# Mutations in a nanobody directed at a ferredoxin reductase

A proline in a short helical turn between two strands marks the site examined here. The target is the naphthalene dioxygenase/salicylate 5-hydroxylase ferredoxin-specific ferredoxin–NAD(P)+ reductase from unclassified Planctomycetota, possibly a single domain of it. The binder is a 122-residue nanobody. All structures and binding outcomes below come from computer prediction and are not measurements.

Target sequence: MPKITFEPTGMSYDVAAGTSYLEFCQDNEVPHDFGCTVGSCGTCRCVVAAAPGAVNEISDDERDTVEMATDFDGARLGCQLVIKGDVSIRPVD

Starting binder: QVQLVESGGGVVQAGGSLRLSCAASGSTDNIYSTAWYRQAPGNVRRLVAAILSSGRPPNYEDSVRGRFTISRDNAENTVSLQMNSLKPEDTAIYYCNVYYRDLERGRWRESWGQGTQVTVSS

Co-folded model of the target and the binder:
């Protein structure tokens, strides 16, 4: 099963492939900040460490939002993440 | 905001023990978790152990499980890492980290200490 590690706390969770990270955080009370939840505000920005294919591909709209919100290379919006394999996630400023 | 000061590092022979301490000050009522990380030369900083303020069982990296113990002393507002059966591979700079809720900014934030060197000789 895919494993999500939330890096600030070191906690790991086994999830089904195709799990929405937003819903996972809500269900497990993971301390990750969310705002609009539709990919327009950048509040849920994070760095994702994962092998290729472990998360869904970034859309053009998500890329535009994340690039305006942070300079971190390869950042994603947590509210847009769909988990397909093992990942480690760290929210960023 | 939360400020952190690590102490307790040093040089010890393999098989020995050290106890690291992390003293937190400032807005400490909103700390969610305290963790120890370590960084060996030429490597990335990696989680060693984490303890939640809720009192749930601590989380440990596999290589230290059974040898290291993380604990909280609420009276002194400190988190400690007891390191037993030390190996040369444990040599690293050890960093304290807190993850906390910044109520004024309405977001989760991290703070890091300056690090303390642990050297295990054979």
């Amino acid at each position: 099963m895919p494993k999500i590690t939330f890096e600030p706390t070191g906690m790991s969770y086994d999830v089904a492939a195709g799990t929405s990270y937003l819903e996972f955080c809500q269900d497990n009370e993971v301390p990750h900040d969310f705002g609009c939840t539709v990919g327009s505000c950048g509040t849920c920005r994070c760095v994702v460490a994962a092998a290729p294919g472990a998360v869904n591909e970034i859309s053009d709209d998500e890329r535009d939002t994340v690039e305006m919100a942070t300079d971190f290379d390869g950042a994603r919006l947590g509210c847009q993440l769909v988990i397909k394999g093992d990942v480690s996630i760290r929210p960023v400023d | 905001q939360v400020q952190l000061v690590e102490s307790g590092g040093g040089v010890v022979q393999a098989g020995g023990s050290l106890r690291l301490s992390c003293a937190a000050s400032g807005s400490t009522d909103n700390i969610y978790s305290t963790a120890w990380y370590r960084q060996a030369p030429g490597n990335v900083r990696r989680l060693v152990a984490a303890i939640l303020s809720s009192g749930r069982p601590p989380n440990y990296e596999d290589s230290v499980r059974g040898r290291f113990t993380i604990s909280r002393d609420n009276a002194e507002n400190t988190v400690s890492l007891q390191m037993n059966s030390l190996k040369p591979e444990d040599t690293a700079i050890y960093y304290c980290n807190v993850y906390y809720r910044d109520l004024e900014r309405g977001r989760w934030r991290e703070s890091w200490g300056q690090g303390t060197q642990v050297t295990v000789s054979s």

Residues are numbered sequentially along each chain, without an antibody numbering scheme. Each variant is built from and compared with the reference, meaning the best design so far. Mutations always refer to the binder.

Variant 1. Think of A35L as a predicted upgrade to binding. Binder Ala35, in CDR1, has no stable contact with the target, whereas leucine reaches Pro8 and Thr9 in the target's helical turn. The larger nonpolar side chain probably fills space that alanine leaves empty. Although binder Leu52 loses its packing against Thr9, this variant becomes the reference.

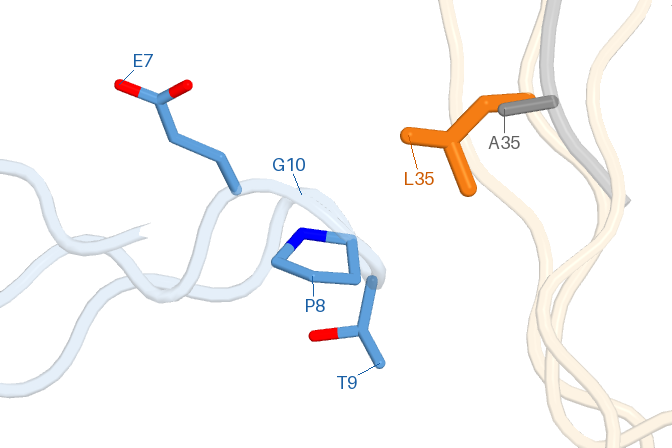
A35L near target Glu7, Pro8, Thr9 and Gly10, with the old side chain gray, the new one orange and target residues blue. In every panel, a dashed line is a polar contact in that particular model; the text goes by what most predictions agree on, which may be fewer bonds.

Variant 2. If the binder is given Y32R+Y99W, it will likely bind the target far worse. In the reference, CDR1 Tyr32 rests against target Thr9 and Pro31. CDR3 Tyr99 touches target Phe6, Pro8 and Pro31 and hydrogen-bonds to the Pro31 backbone. The variant cannot be placed reliably on the target. Added charge or added bulk could disturb this largely nonpolar patch, but the pair does not distinguish them.

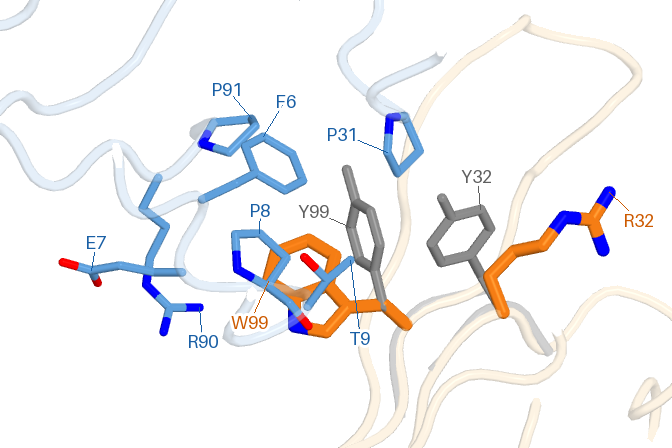
Y32R+Y99W laid onto the reference pose, near target Phe6, Pro8, Thr9 and Pro31.

Variant 3. The binder with S54N+P58T should bind the target more avidly than the reference. Position 54 of CDR2 makes no lasting contact before or after. Pro58 also makes none, but Thr58 hydrogen-bonds to the backbone of target Thr9 and lies against Gly10 and Met11. Binder Asn59 gains contact with Gly10 as well. The contacts point toward threonine, although neither mutation is tested alone. Both are carried forward.

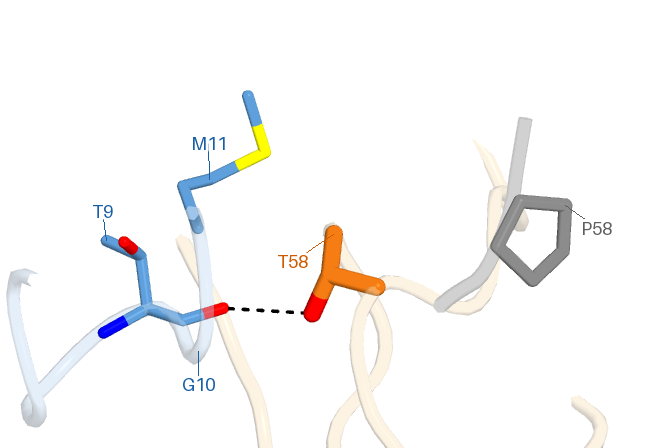
P58T beside target Thr9, Gly10 and Met11.

Variant 4. The T58L variant's predicted affinity is far lower than that of the reference. Binder Thr58 combines a hydrogen bond to the target Thr9 backbone with close contact at Gly10 and Met11, while the leucine variant yields no dependable pose. Leucine is larger and has no hydroxyl, so it may be a poor match for exposed backbone.

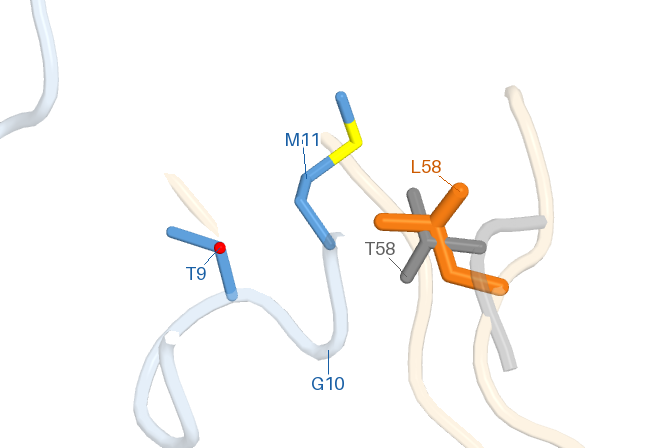
T58L laid onto the reference pose, beside target Thr9, Gly10 and Met11.

Variant 5. R101N, within CDR3, disfavors binding in the model. Binder Arg101 forms a salt bridge with target Asp33, and the shorter, uncharged asparagine makes no persistent contact. Loss of the ion pair is the likely cause, and arginine stays.

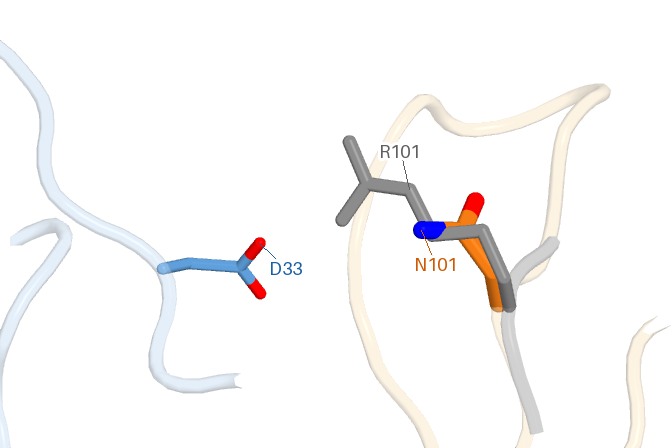
R101N opposite target Asp33.

Variant 6. Y32K+R56K is a large predicted loss for binding. Binder Lys32 meets target Glu29 in place of the tyrosine's partners, Thr9 and Pro31. In CDR2, Lys56 lacks even the faint contact of Arg56 with target Met11. The whole binder shifts: its Ser33 loses Pro8 and Thr9, and its Leu35 loses Pro8. New contacts, from binder Leu35 and Leu47 to Met11 and from binder Tyr37 to the Thr9 backbone, apparently do not compensate.

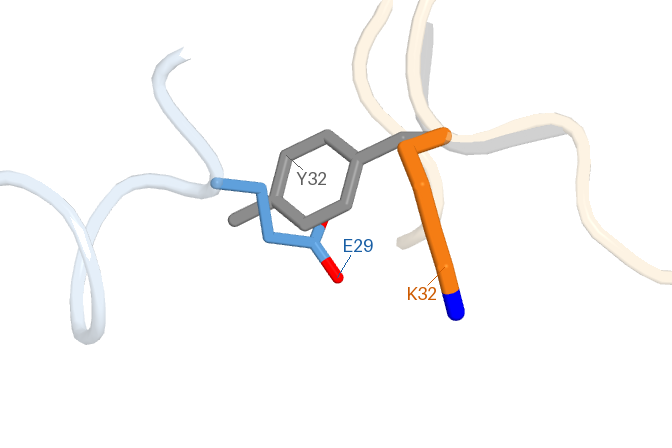
Y32K near target Glu29, with the old binder laid onto the new pose.

Variant 7. Think of S33H+L52T as a major downgrade to computed binding. Binder Ser33, in CDR1, hydrogen-bonds to the backbone of target Pro8 and touches Thr9, while CDR2 Leu52 only grazes Thr9 and Met11. The model finds no convincing arrangement for the variant. A histidine ring may be too large for the serine's place, though a contribution from L52T cannot be excluded.

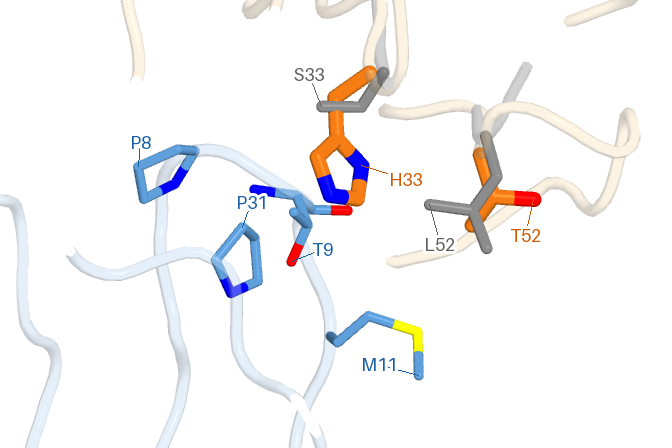
S33H+L52T laid onto the reference pose, near target Pro8, Thr9, Met11 and Pro31.

Variant 8. If the binder is given Y99W alone, it will likely bind much more weakly. The pose changes, and binder Trp99 lies against target Gly35, Cys36 and Cys41, having left Phe6, Pro8 and Pro31. Tryptophan is aromatic but wider than tyrosine and lacks its hydroxyl, which probably prevents the same fit. This mutation could by itself account for variant 2.

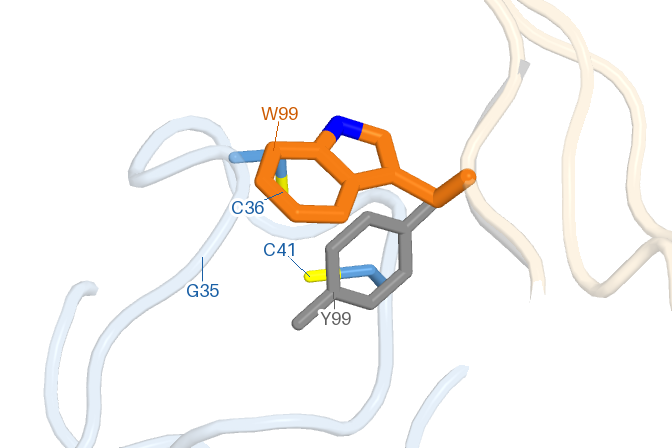
Y99W near target Gly35, Cys36 and Cys41, with the old binder laid onto the new pose.

Variant 9. The binder with N59L+E110D should bind more tightly than the reference. In CDR2, Leu59 touches target Gly10 just as Asn59 does. In CDR3, the shorter Asp110 gives up the marginal contact of Glu110 with target Arg90. Leucine may cover the surface at the glycine better, but the contacts do not explain the gain or assign it to either mutation. This variant becomes the reference.

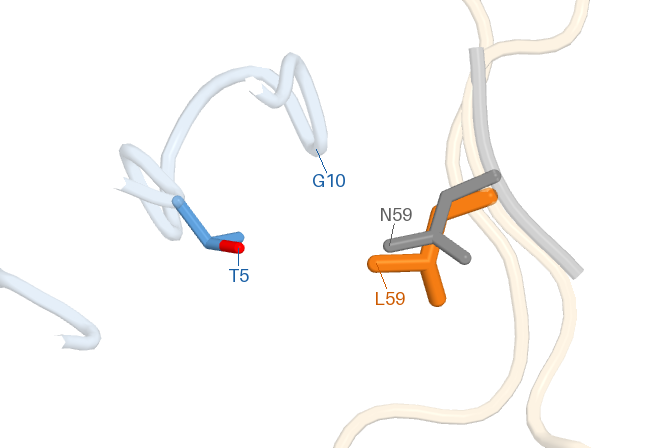
N59L near target Thr5 and Gly10.

Variant 10. Compared with the reference, the L59N+W108Y variant has lower modelled affinity. The restored binder Asn59 still touches target Gly10 and adds a hydrogen bond to its backbone. In CDR3, Trp108 spans target Pro31, His32 and Asp33, whereas Tyr108 covers only Pro31, although the backbone hydrogen bond to Asp33 survives. The smaller ring plausibly costs useful surface, but the reversal at position 59 may also matter.

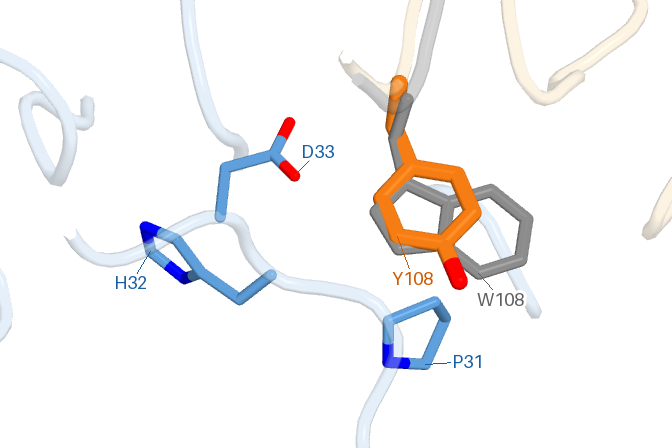
W108Y against target Pro31, His32 and Asp33.

Variant 11. Y99K is predicted to disfavor binding strongly. The binder loses the ring that contacts target Phe6, Pro8 and Pro31, and no trustworthy pose emerges. A flexible, charged lysine is probably ill suited to a space lined by a phenylalanine and two prolines.

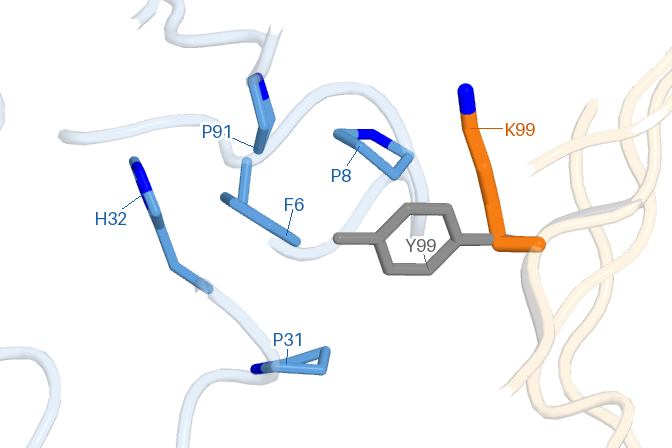
Y99K laid onto the reference pose, near target Phe6, Pro8 and Pro31.

Variant 12. L35I+Y99P is a severe loss for binding in the prediction. Both binder positions contact target Pro8 in the reference, and the variant has no well-defined placement. Proline removes the ring and hydroxyl of Tyr99 and constrains the backbone, while isoleucine branches closer to the backbone than leucine. Given the other results at position 99, this pair says little about Ile35.

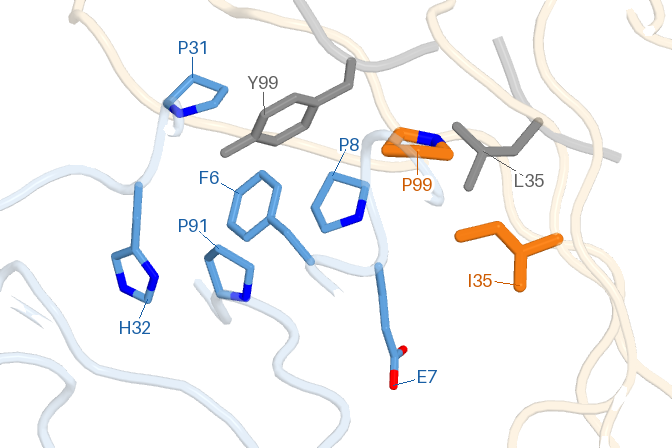
L35I+Y99P near target Phe6, Glu7, Pro8 and Pro31.

Variant 13. Think of S33R+A50M as a steep downgrade to expected binding. Binder Ser33 hydrogen-bonds to the target Pro8 backbone, and CDR2 Ala50 just brushes Thr9 and Gly10. With both enlarged, the model cannot settle on a complex. Crowding around the helical turn is a reasonable inference, at either position or both.

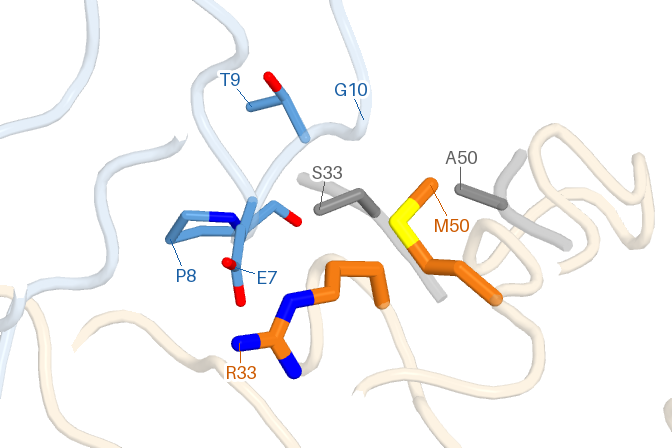
S33R+A50M near target Glu7, Pro8, Thr9 and Gly10.

Variant 14. If the binder is given A50T+T58Q, it will likely bind considerably worse. Binder Thr50 makes fuller contact with target Thr9 than alanine does. Gln58, however, keeps only Gly10, losing both Met11 and the hydrogen bond to the Thr9 backbone. Binder Tyr32 also loses target Pro31. Glutamine may be too long for the threonine's role, although its effect is not isolated.

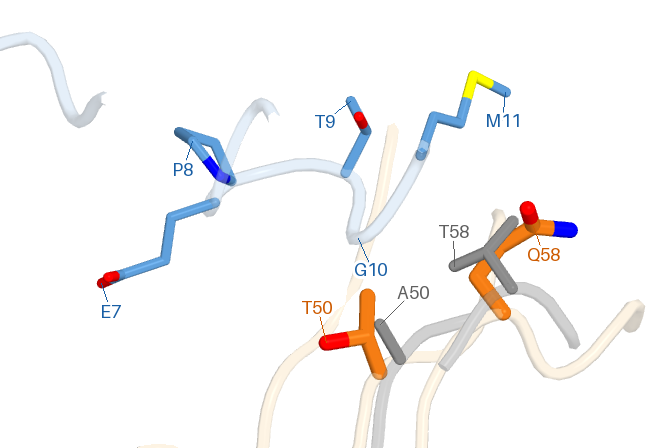
A50T+T58Q beside target Thr9, Gly10 and Met11.

Variant 15. The binder with S33R+L59I should bind far less avidly than the reference. Ser33 and Leu59 normally meet the target's Pro8 backbone and Gly10, respectively, but this variant's pose is unresolved. It is another large predicted drop with a bulky residue at position 33. That suggests limited room there, though each such variant carries a second mutation.

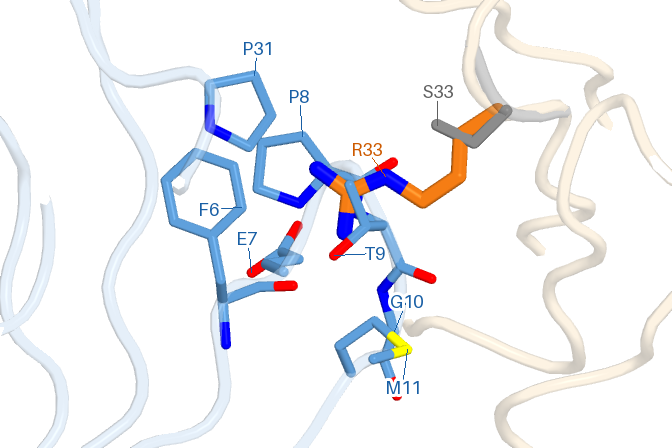
S33R laid onto the reference pose, near target Pro8, Thr9 and Pro31.

Variant 16. The computed affinity of the T58N+Y99W variant is much lower than that of the reference. The mutations replace the binder's contacts with both target Thr9–Met11 and the Phe6, Pro8 and Pro31 patch, and no credible pose results. Y99W is already damaging alone, so the asparagine's share cannot be read from this pair.

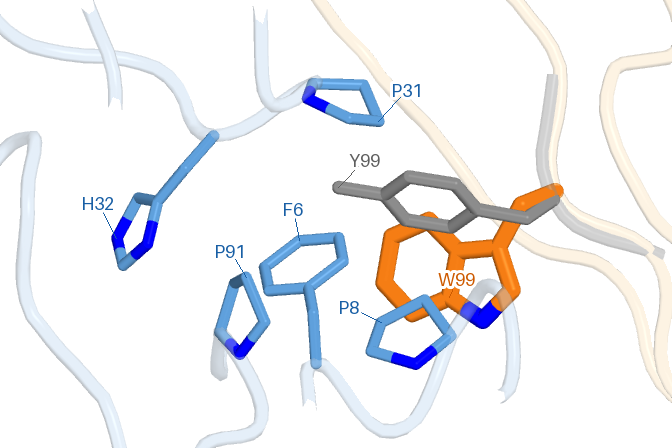
Y99W laid onto the reference pose, near target Phe6, Pro8 and Pro31.

Variant 17. T58N alone sharply disfavors binding in the model. Binder Asn58 preserves the hydrogen bond to the target Thr9 backbone but loses contact with Gly10 and Met11. The hydrogen bond therefore seems insufficient. Of the residues tried here, only threonine, with a hydroxyl and a methyl on one compact side chain, shows both the bond and the packing.

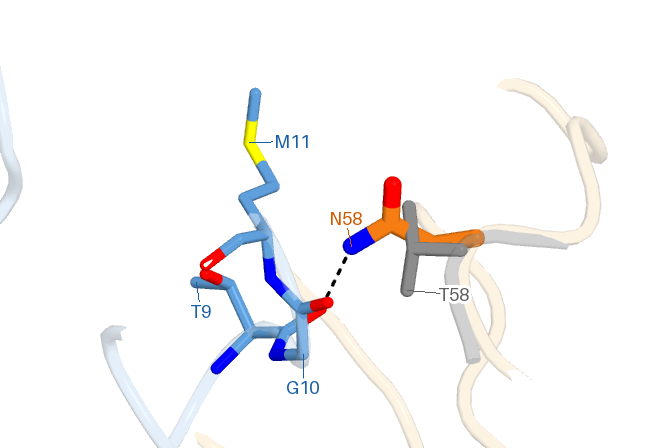
T58N beside target Thr9, Gly10 and Met11.

The best design overall is variant 9, which carries A35L+S54N+P58T+N59L+E110D. It is predicted to bind far better than the starting binder, and its interface is modelled with confidence.

Final binder: QVQLVESGGGVVQAGGSLRLSCAASGSTDNIYSTLWYRQAPGNVRRLVAAILSNGRPTLYEDSVRGRFTISRDNAENTVSLQMNSLKPEDTAIYYCNVYYRDLERGRWRDSWGQGTQVTVSS

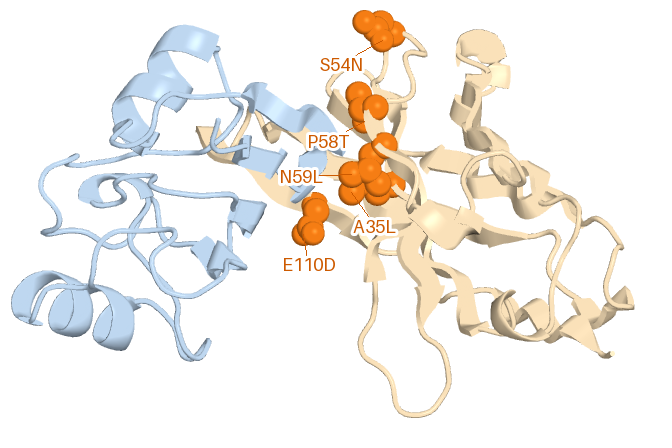
The final complex, with the target pale blue, the binder pale orange and side chains that differ from the start as orange spheres.

The predictions favor a binder that closely surrounds the target's Pro8 turn and the nearby Pro31 loop. Binder position 99 calls for tyrosine, which contacts Phe6 and both prolines and hydrogen-bonds to the Pro31 backbone. Position 58 calls for threonine against Thr9–Met11, and position 35 for leucine against Pro8. With less direct evidence, the predictions also support a small hydrogen-bonding serine at 33, tyrosine at 32, leucine at 59 and a broad tryptophan at 108 across target Pro31–Asp33.

Charge appears useful where it has a partner, as with binder Arg101 and target Asp33. Binder Tyr37 at target Glu7, Arg56 at Met11 and Arg107 at Asp93 complete the interface, although Arg107 also lies near the like-charged target Arg45. The predictions argue against tryptophan, lysine or proline at 99, against leucine, asparagine or glutamine at 58, and against removing the charge at 101. More tentatively, they discourage bulky side chains at 33 and positive charge at 32.